# Nanobody mutations at the surface of a RelE/ParE family toxin

A phenylalanine on a β-strand, set among arginine-rich loops, is the landmark of this site. The target is a bacterial RelE/ParE family toxin from a type II toxin-antitoxin system, and the binder is a nanobody. All structures and outcomes here are computed predictions that no experiment has tested.

Target sequence: MKILYSRHFIADLDGIADYIRLDNPPRAISFVEELRMVCREIIAVHPRIGRRRPELGADRRSFQTHGRVIYYNYDPKTEVLHFERILGRQNPTLE

Starting nanobody: EVQLVESGGGLVQAGGSLRLSCVASGITIRDHAMAWYRQPPGNERDWVATIAVEDTFYADSVKGRFTVSRDNAKNTLYLQMNSLEPEDTATYYCWDFDYAIWGQGTLVTVSS

Here is the predicted structure of the unmutated complex.
């Protein structure tokens, strides 16, 4: 399986870290690492775990974790997993 | 007060069945990915099963024996465990991926 991270996804993670770092620098690091672990150890192991989002693209899915939504594409023919965005929800229950 | 509360654990003979429940309060679990984990005595917490919106996933060691399900009206996650083996002895925890929270656990003991 090939795993790709878009520049927007990386910037989204940096933004999350920056926000948390204002009040809790160690948690900024651990929170982002938890999100990276979800990508590598949950989604990459079970790429169909995310809800299908056909309105965003045929192979596009979303996965809610840590009060955010990870948007990704998985092509089962090529086995390419592409993380595109990680966005906050309007009213995340943990924040 | 957001919490997950597991129940249904107990002592059971090998080959028996149990159904675990995880009741959520202070949150709605509809459309959340949720999972069961277990921690055998003296060991690390191991993944058991995940329920997502459109699919379910199982560790190889429990496939065919365990079934994860959800009743949205009761805000409850279930784990049906059949053909229990002594190696299934553990404290079972429920996890909500969206809230990133654990329950307190329910102990399952499977005797030979």
């Amino acid at each position: 399986m090939k795993i790709l991270y878009s520049r927007h996804f990386i910037a989204d993670l940096d933004g999350i870290a920056d926000y948390i770092r204002l009040d809790n620098p160690p948690r900024a690091i651990s929170f982002v690492e938890e999100l990276r672990m979800v990508c590598r150890e949950i989604i990459a192991v079970h790429p169909r775990i995310g809800r299908r989002r056909p309105e965003l693209g045929a192979d596009r899915r979303s996965f809610q974790t840590h009060g955010r939504v990870i948007y990704y594409n998985y092509d089962p023919k090529t086995e390419v997993l592409h993380f595109e965005r990680i966005l906050g929800r309007q009213n995340p229950t943990l924040e | 007060e957001v919490q997950l509360v597991e129940s249904g654990g107990g002592l059971v003979q090998a080959g028996g069945s149990l159904r675990l429940s995880c009741v959520a309060s202070g949150i709605t679990i509809r459309d959340h990915a949720m999972a069961w984990y277990r921690q055998p005595p003296g060991n690390e917490r191991d993944w058991v099963a995940t329920i997502a919106v459109e699919d379910t996933f199982y560790a190889d060691s429990v496939k065919g024996r365990f079934t994860v399900s959800r009743d949205n009206a009761k805000n409850t996650l279930y784990l049906q465990m059949n053909s229990l083996e002594p190696e299934d002895t553990a404290t079972y925890y429920c996890w909500d991926f969206d809230y990133a929270i654990w329950g307190q656990g329910t102990l399952v003991t499977v005797s030979s």

Residues are numbered sequentially along each chain, without an antibody numbering scheme. Initially, binder CDR1 lies against target Arg51 and Phe63, and CDR2 meets the loop from His46 to Arg52. CDR3 follows the target from Phe63 to Gly67 and also reaches Ile42 and Arg89. Each variant is made from, and compared with, the working design, meaning the best one so far.

## Variant 1: Phe97Ser

Computed binding goes down sharply with Phe97Ser. In CDR3, binder Phe97 rests against target Ile42 and Phe63, while its backbone hydrogen-bonds to Thr65 and His66. The serine variant cannot be placed reliably, probably because a small polar side chain leaves this hydrophobic patch uncovered.

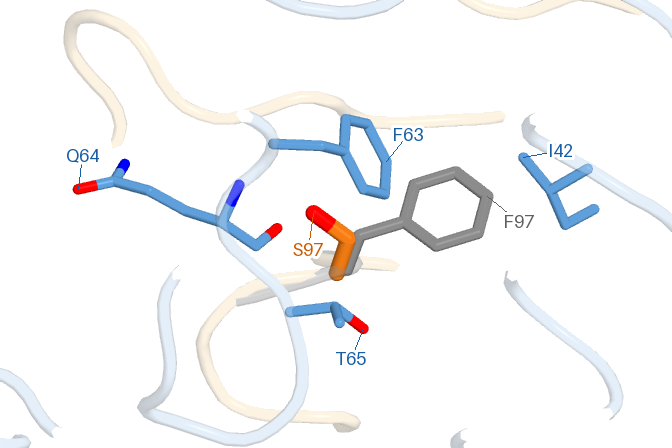
Phe97Ser laid onto the earlier design's pose near target Ile42 and Phe63, with the old side chain gray, the new one orange and target residues blue. Each close-up shows one of several predicted models, with close polar atoms joined by dashes; some don't hold up in repeat predictions, and the text doesn't count them.

## Variant 2: Phe97Thr

Phe97Thr is strongly disfavored by the calculation. Again no dependable binding pose emerges. Threonine has one more methyl group than serine, but apparently still falls well short of the ring's reach across target Ile42 and Phe63.

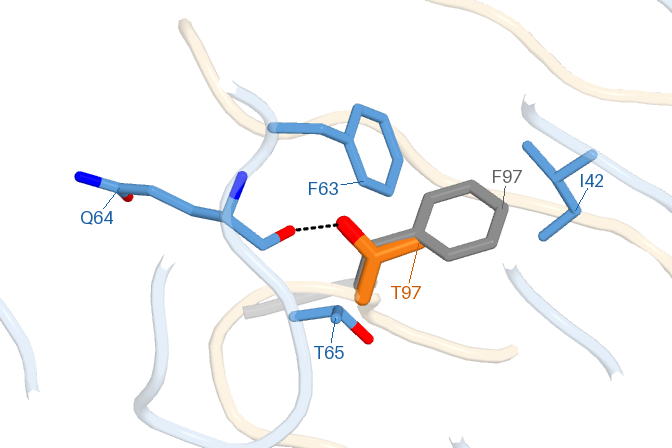
Phe97Thr with target Ile42, Phe63, Gln64 and Thr65.

## Variant 3: Asp98Ala

Predicted affinity is much higher with Asp98Ala. This CDR3 residue keeps its contact with target Gln64 and its backbone hydrogen bonds to His66 and Gly67, but gives up a salt bridge to Arg89. The contacts alone do not explain the gain; a small neutral side chain may fit better where the two backbones meet. The mutation enters the working design.

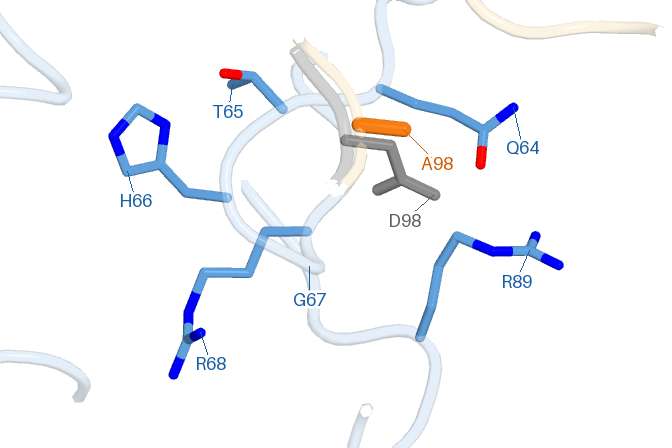
Asp98Ala with target Gln64, His66, Gly67 and Arg89.

## Variant 4: Tyr99Asp

The predicted effect of Tyr99Asp is positive. The binder trades a CDR3 ring against target Pro92 for a salt bridge with Arg89, so that arginine has an acidic partner again. Binder Asp55 also pairs with target Arg48. Charge complementarity with this basic surface is a likely explanation, and the mutation is carried forward.

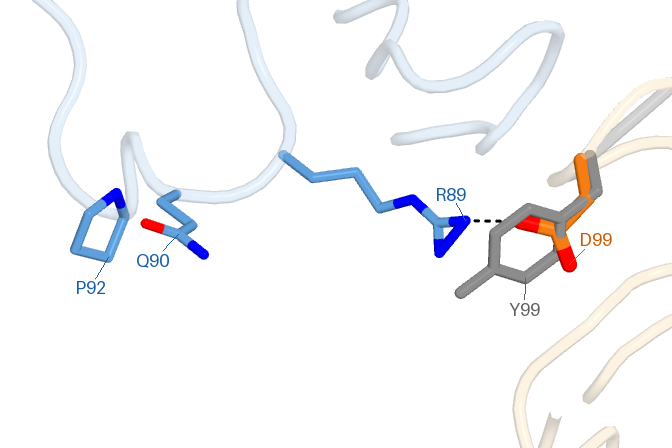
Tyr99Asp with target Arg89, Gln90 and Pro92.

## Variant 5: Phe97Tyr

Phe97Tyr is predicted to be harmless, though it brings no clear gain. Tyrosine covers target Ile42 and Phe63 as phenylalanine does, and the backbone bonds to Thr65 and His66 persist. The shared ring seems to be what matters. The working design keeps Phe97.

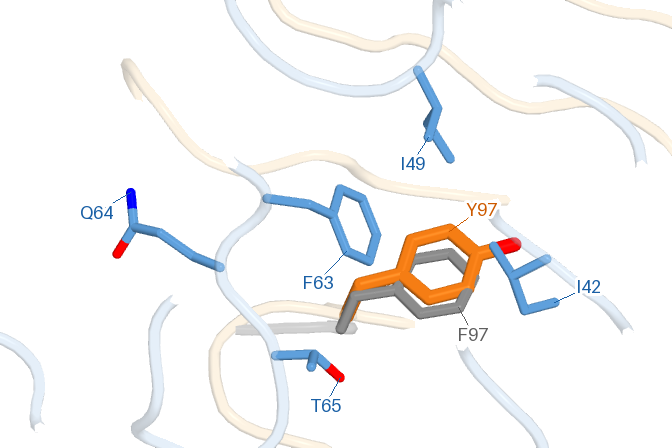
Phe97Tyr with target Ile42, Ile49 and Phe63.

## Variant 6: Ile27Thr

Computed binding goes up with Ile27Thr. Neither side chain at this CDR1 position touches the target consistently, so the effect is presumably indirect, perhaps through the shape of the loop. Binder Asp31 exchanges its salt bridge with target Arg51 for hydrogen bonding to Gln64, and binder Val53 also leaves Arg51. Binder His32 and Glu54 gain hydrogen bonds to target Arg89 and the Arg52 backbone, respectively. Thr27 joins the working design.

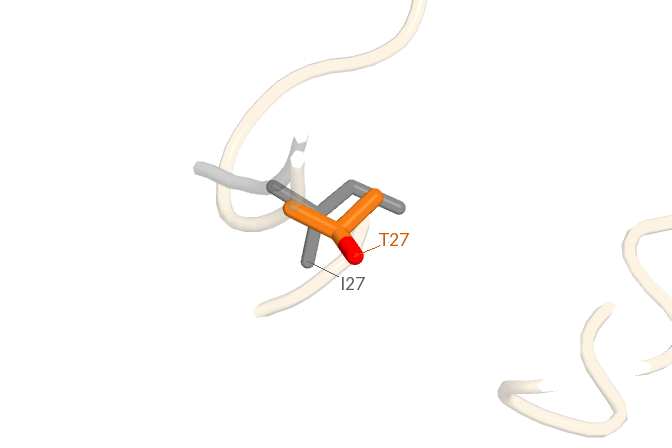
Ile27Thr, with no target residue close enough to be drawn.

## Variant 7: Phe97Tyr

With Thr27 in place, Phe97Tyr leaves predicted affinity essentially unchanged. The ring and backbone keep their target partners, and binder Ala33 picks up a contact with target Ile49. The hydroxyl finds no hydrogen-bonding partner on the target, and Phe97 stays.

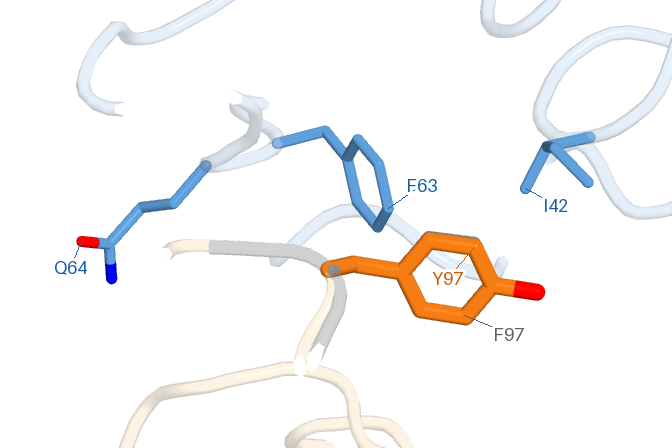
Phe97Tyr with target Ile42, Phe63 and Gln64.

## Variant 8: Phe57Gly

Phe57Gly is predicted to be very harmful. In CDR2, binder Phe57 lies across target His46, Arg48 and Ile49. Glycine removes that packing surface and makes the backbone more flexible, either of which could explain why the complex no longer has a well-defined arrangement.

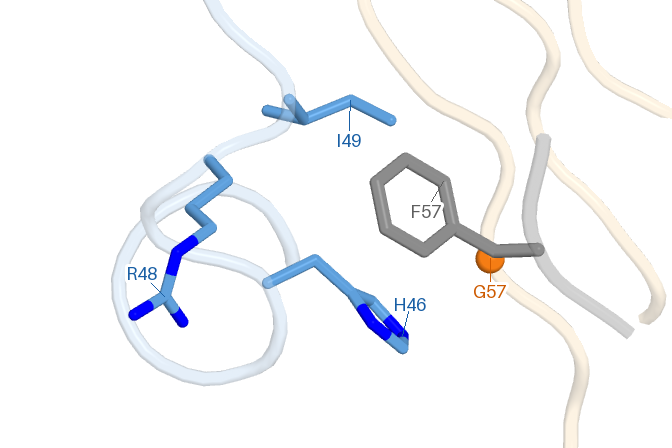
Phe57Gly with target His46, Arg48 and Ile49.

## Variant 9: Ala98Arg

The calculation strongly disfavors Ala98Arg. Binder Ala98 sits against target Gln64 with its backbone bonded to His66 and Gly67, whereas the arginine variant yields no trustworthy pose. A long side chain probably crowds this junction, and its positive charge may be repelled by target Arg89.

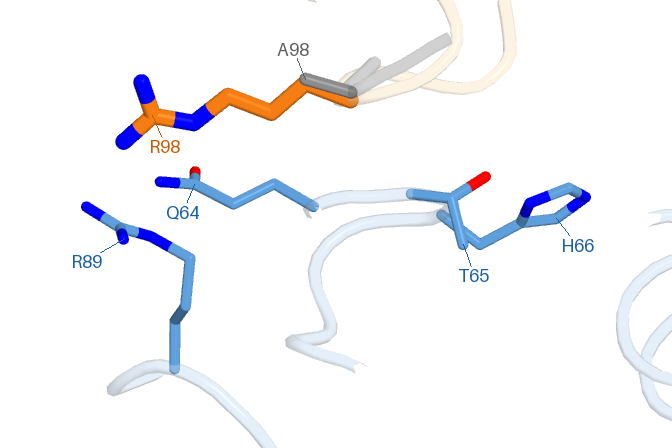
Ala98Arg with target Gln64, Thr65, His66 and Arg89.

## Variant 10: Phe97Thr

In the current working design, Phe97Thr has a large negative predicted effect. Threonine keeps target Phe63 and the backbone bond to Thr65, but loses Ile42 and His66. Binder Asp31 and His32 also lose their hydrogen bonds to target Gln64 and Arg89, although binder Ala33 gains contact with Ile49. The ring may therefore help seat CDR1 as well as CDR3.

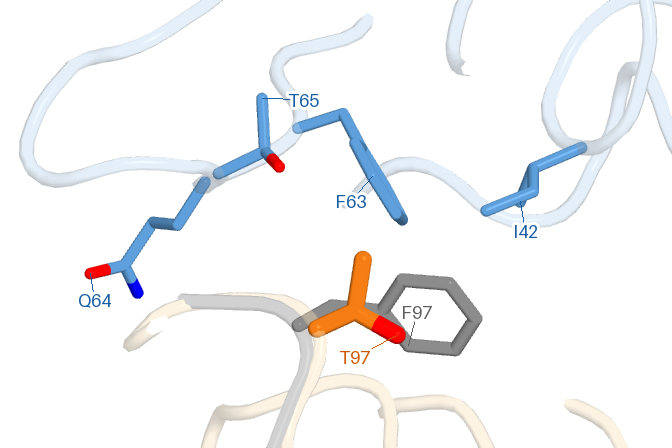
Phe97Thr with target Ile42, Phe63, Gln64 and Thr65.

## Variant 11: Ala52Ile

Predicted affinity is far lower with Ala52Ile. The methyl group of binder Ala52, in CDR2, nestles against target Ile49, and with isoleucine the binder's placement becomes uncertain. Although both residues are hydrophobic, there is probably too little room for a larger, branched side chain.

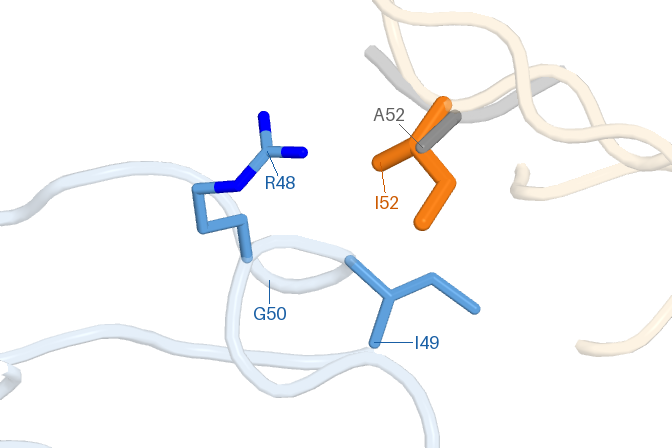
Ala52Ile laid onto the earlier design's pose, with target Arg48, Ile49 and Gly50.

## Variant 12: Phe57Arg

Computed binding goes down steeply with Phe57Arg. Arginine touches and hydrogen-bonds to target His46, but loses the ring's contacts with Arg48 and Ile49. Binder His32, Trp47 and Asp55 also part from target Arg89, His46 and Arg48, respectively. The new hydrogen bond appears to be a poor substitute for broad aromatic packing.

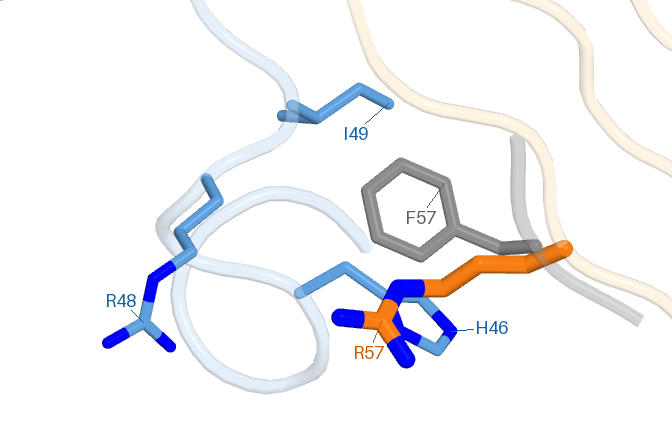
Phe57Arg with target His46, Arg48 and Ile49.

## Variant 13: Phe57Gln

Phe57Gln is predicted to do considerable harm. Glutamine retains only target His46, and binder His32, Trp47 and Asp55 lose the same contacts as with arginine. Since glutamine is neutral, the missing ring explains the results at this position better than charge repulsion alone.

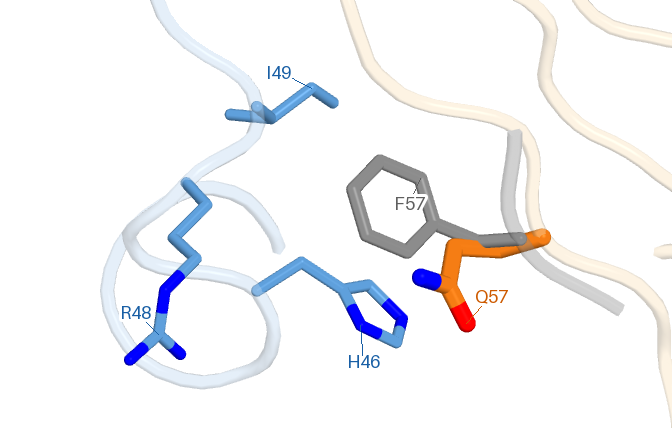
Phe57Gln with target His46, Arg48 and Ile49.

## Variant 14: Asp99Glu

The predicted effect of Asp99Glu is about neutral. The longer acid preserves the salt bridge to target Arg89, while binder His32 loses its hydrogen bond to that arginine. Charge seems to count for more than length here, and the His32 bond looks dispensable. Asp99 remains in the working design.

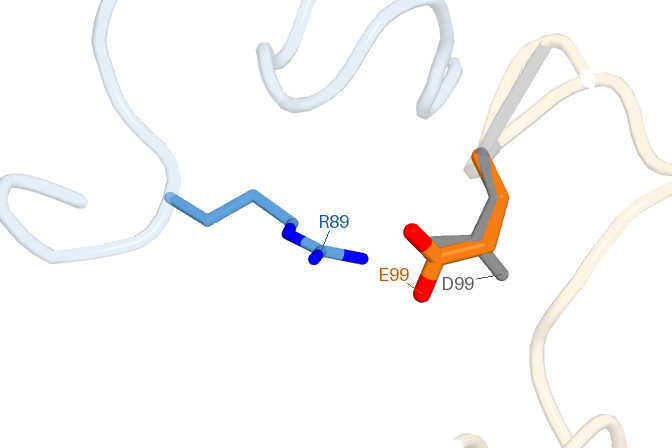
Asp99Glu with target Arg89.

## Variant 15: Ala98Tyr

Ala98Tyr is heavily disfavored by the calculation. Tyrosine keeps the backbone bonds and the contact with target Gln64, and adds packing against Gly67 and Arg89. However, binder Asp31 loses its side-chain bond to Gln64, His32 leaves Arg89, and Asp55 leaves Arg48. Bulk at this position seems to gain local contacts at the expense of the wider fit.

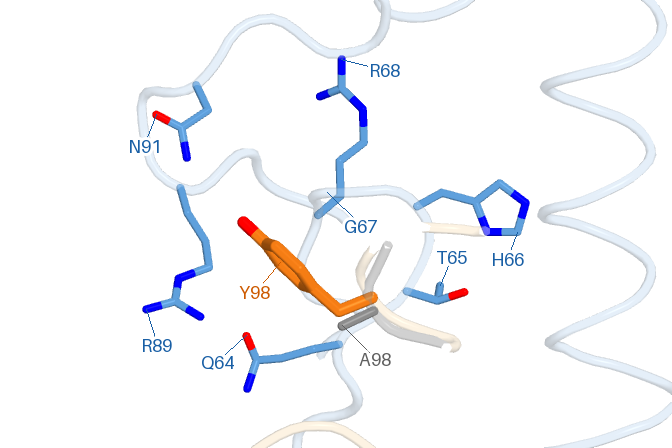
Ala98Tyr with target Gln64, His66, Gly67 and Arg89.

## Variant 16: Asp31Tyr

Predicted affinity is lower with Asp31Tyr. In CDR1, binder Asp31 hydrogen-bonds to target Gln64 through both side chain and backbone, whereas tyrosine lies against Arg51 instead. Binder His32 loses target Arg89, and Ala33 gains Ile49. The new packing apparently does not make up for the lost polar contacts, so Asp31 stays.

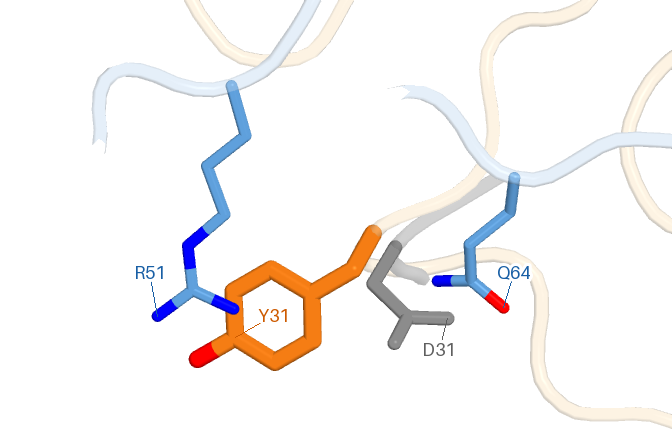
Asp31Tyr with target Arg51 and Gln64.

## The final design

The best design overall is Ile27Thr+Asp98Ala+Tyr99Asp. Its predicted affinity is much higher than that of the starting nanobody, and its interface is modelled with confidence.

Final nanobody: EVQLVESGGGLVQAGGSLRLSCVASGTTIRDHAMAWYRQPPGNERDWVATIAVEDTFYADSVKGRFTVSRDNAKNTLYLQMNSLEPEDTATYYCWDFADAIWGQGTLVTVSS

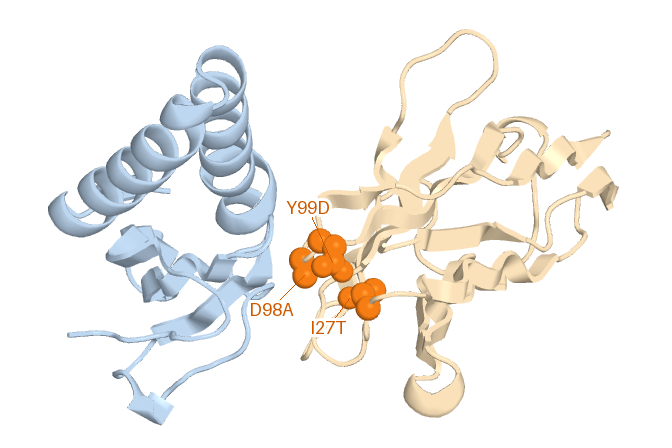
The whole final complex, with the target pale blue, the binder pale orange and the side chains that differ from the start as orange spheres.

## What this target wants from a binder

The predictions favor aromatic anchors at binder positions 97 and 57. Phenylalanine or tyrosine at 97 covers target Ile42 and Phe63, while phenylalanine at 57 spans His46, Arg48 and Ile49. Serine or threonine at 97, and glycine, arginine or glutamine at 57, carry large predicted penalties.

Alanine is favored at binder position 52, against target Ile49, and at 98, where the backbone pairs with His66 and Gly67. The calculations argue against bulk at either position, and against aspartate at 98 despite its salt bridge.

Acids are favored in particular places: aspartate or glutamate at binder position 99 for target Arg89, and aspartate at 31 for Gln64, both in preference to tyrosine. Binder Glu54 and Asp55 pair with target Arg52 and Arg48 in the final model, though neither is tested by mutation. Away from the contact surface, the predictions prefer threonine to isoleucine at binder position 27, possibly for the way it positions CDR1.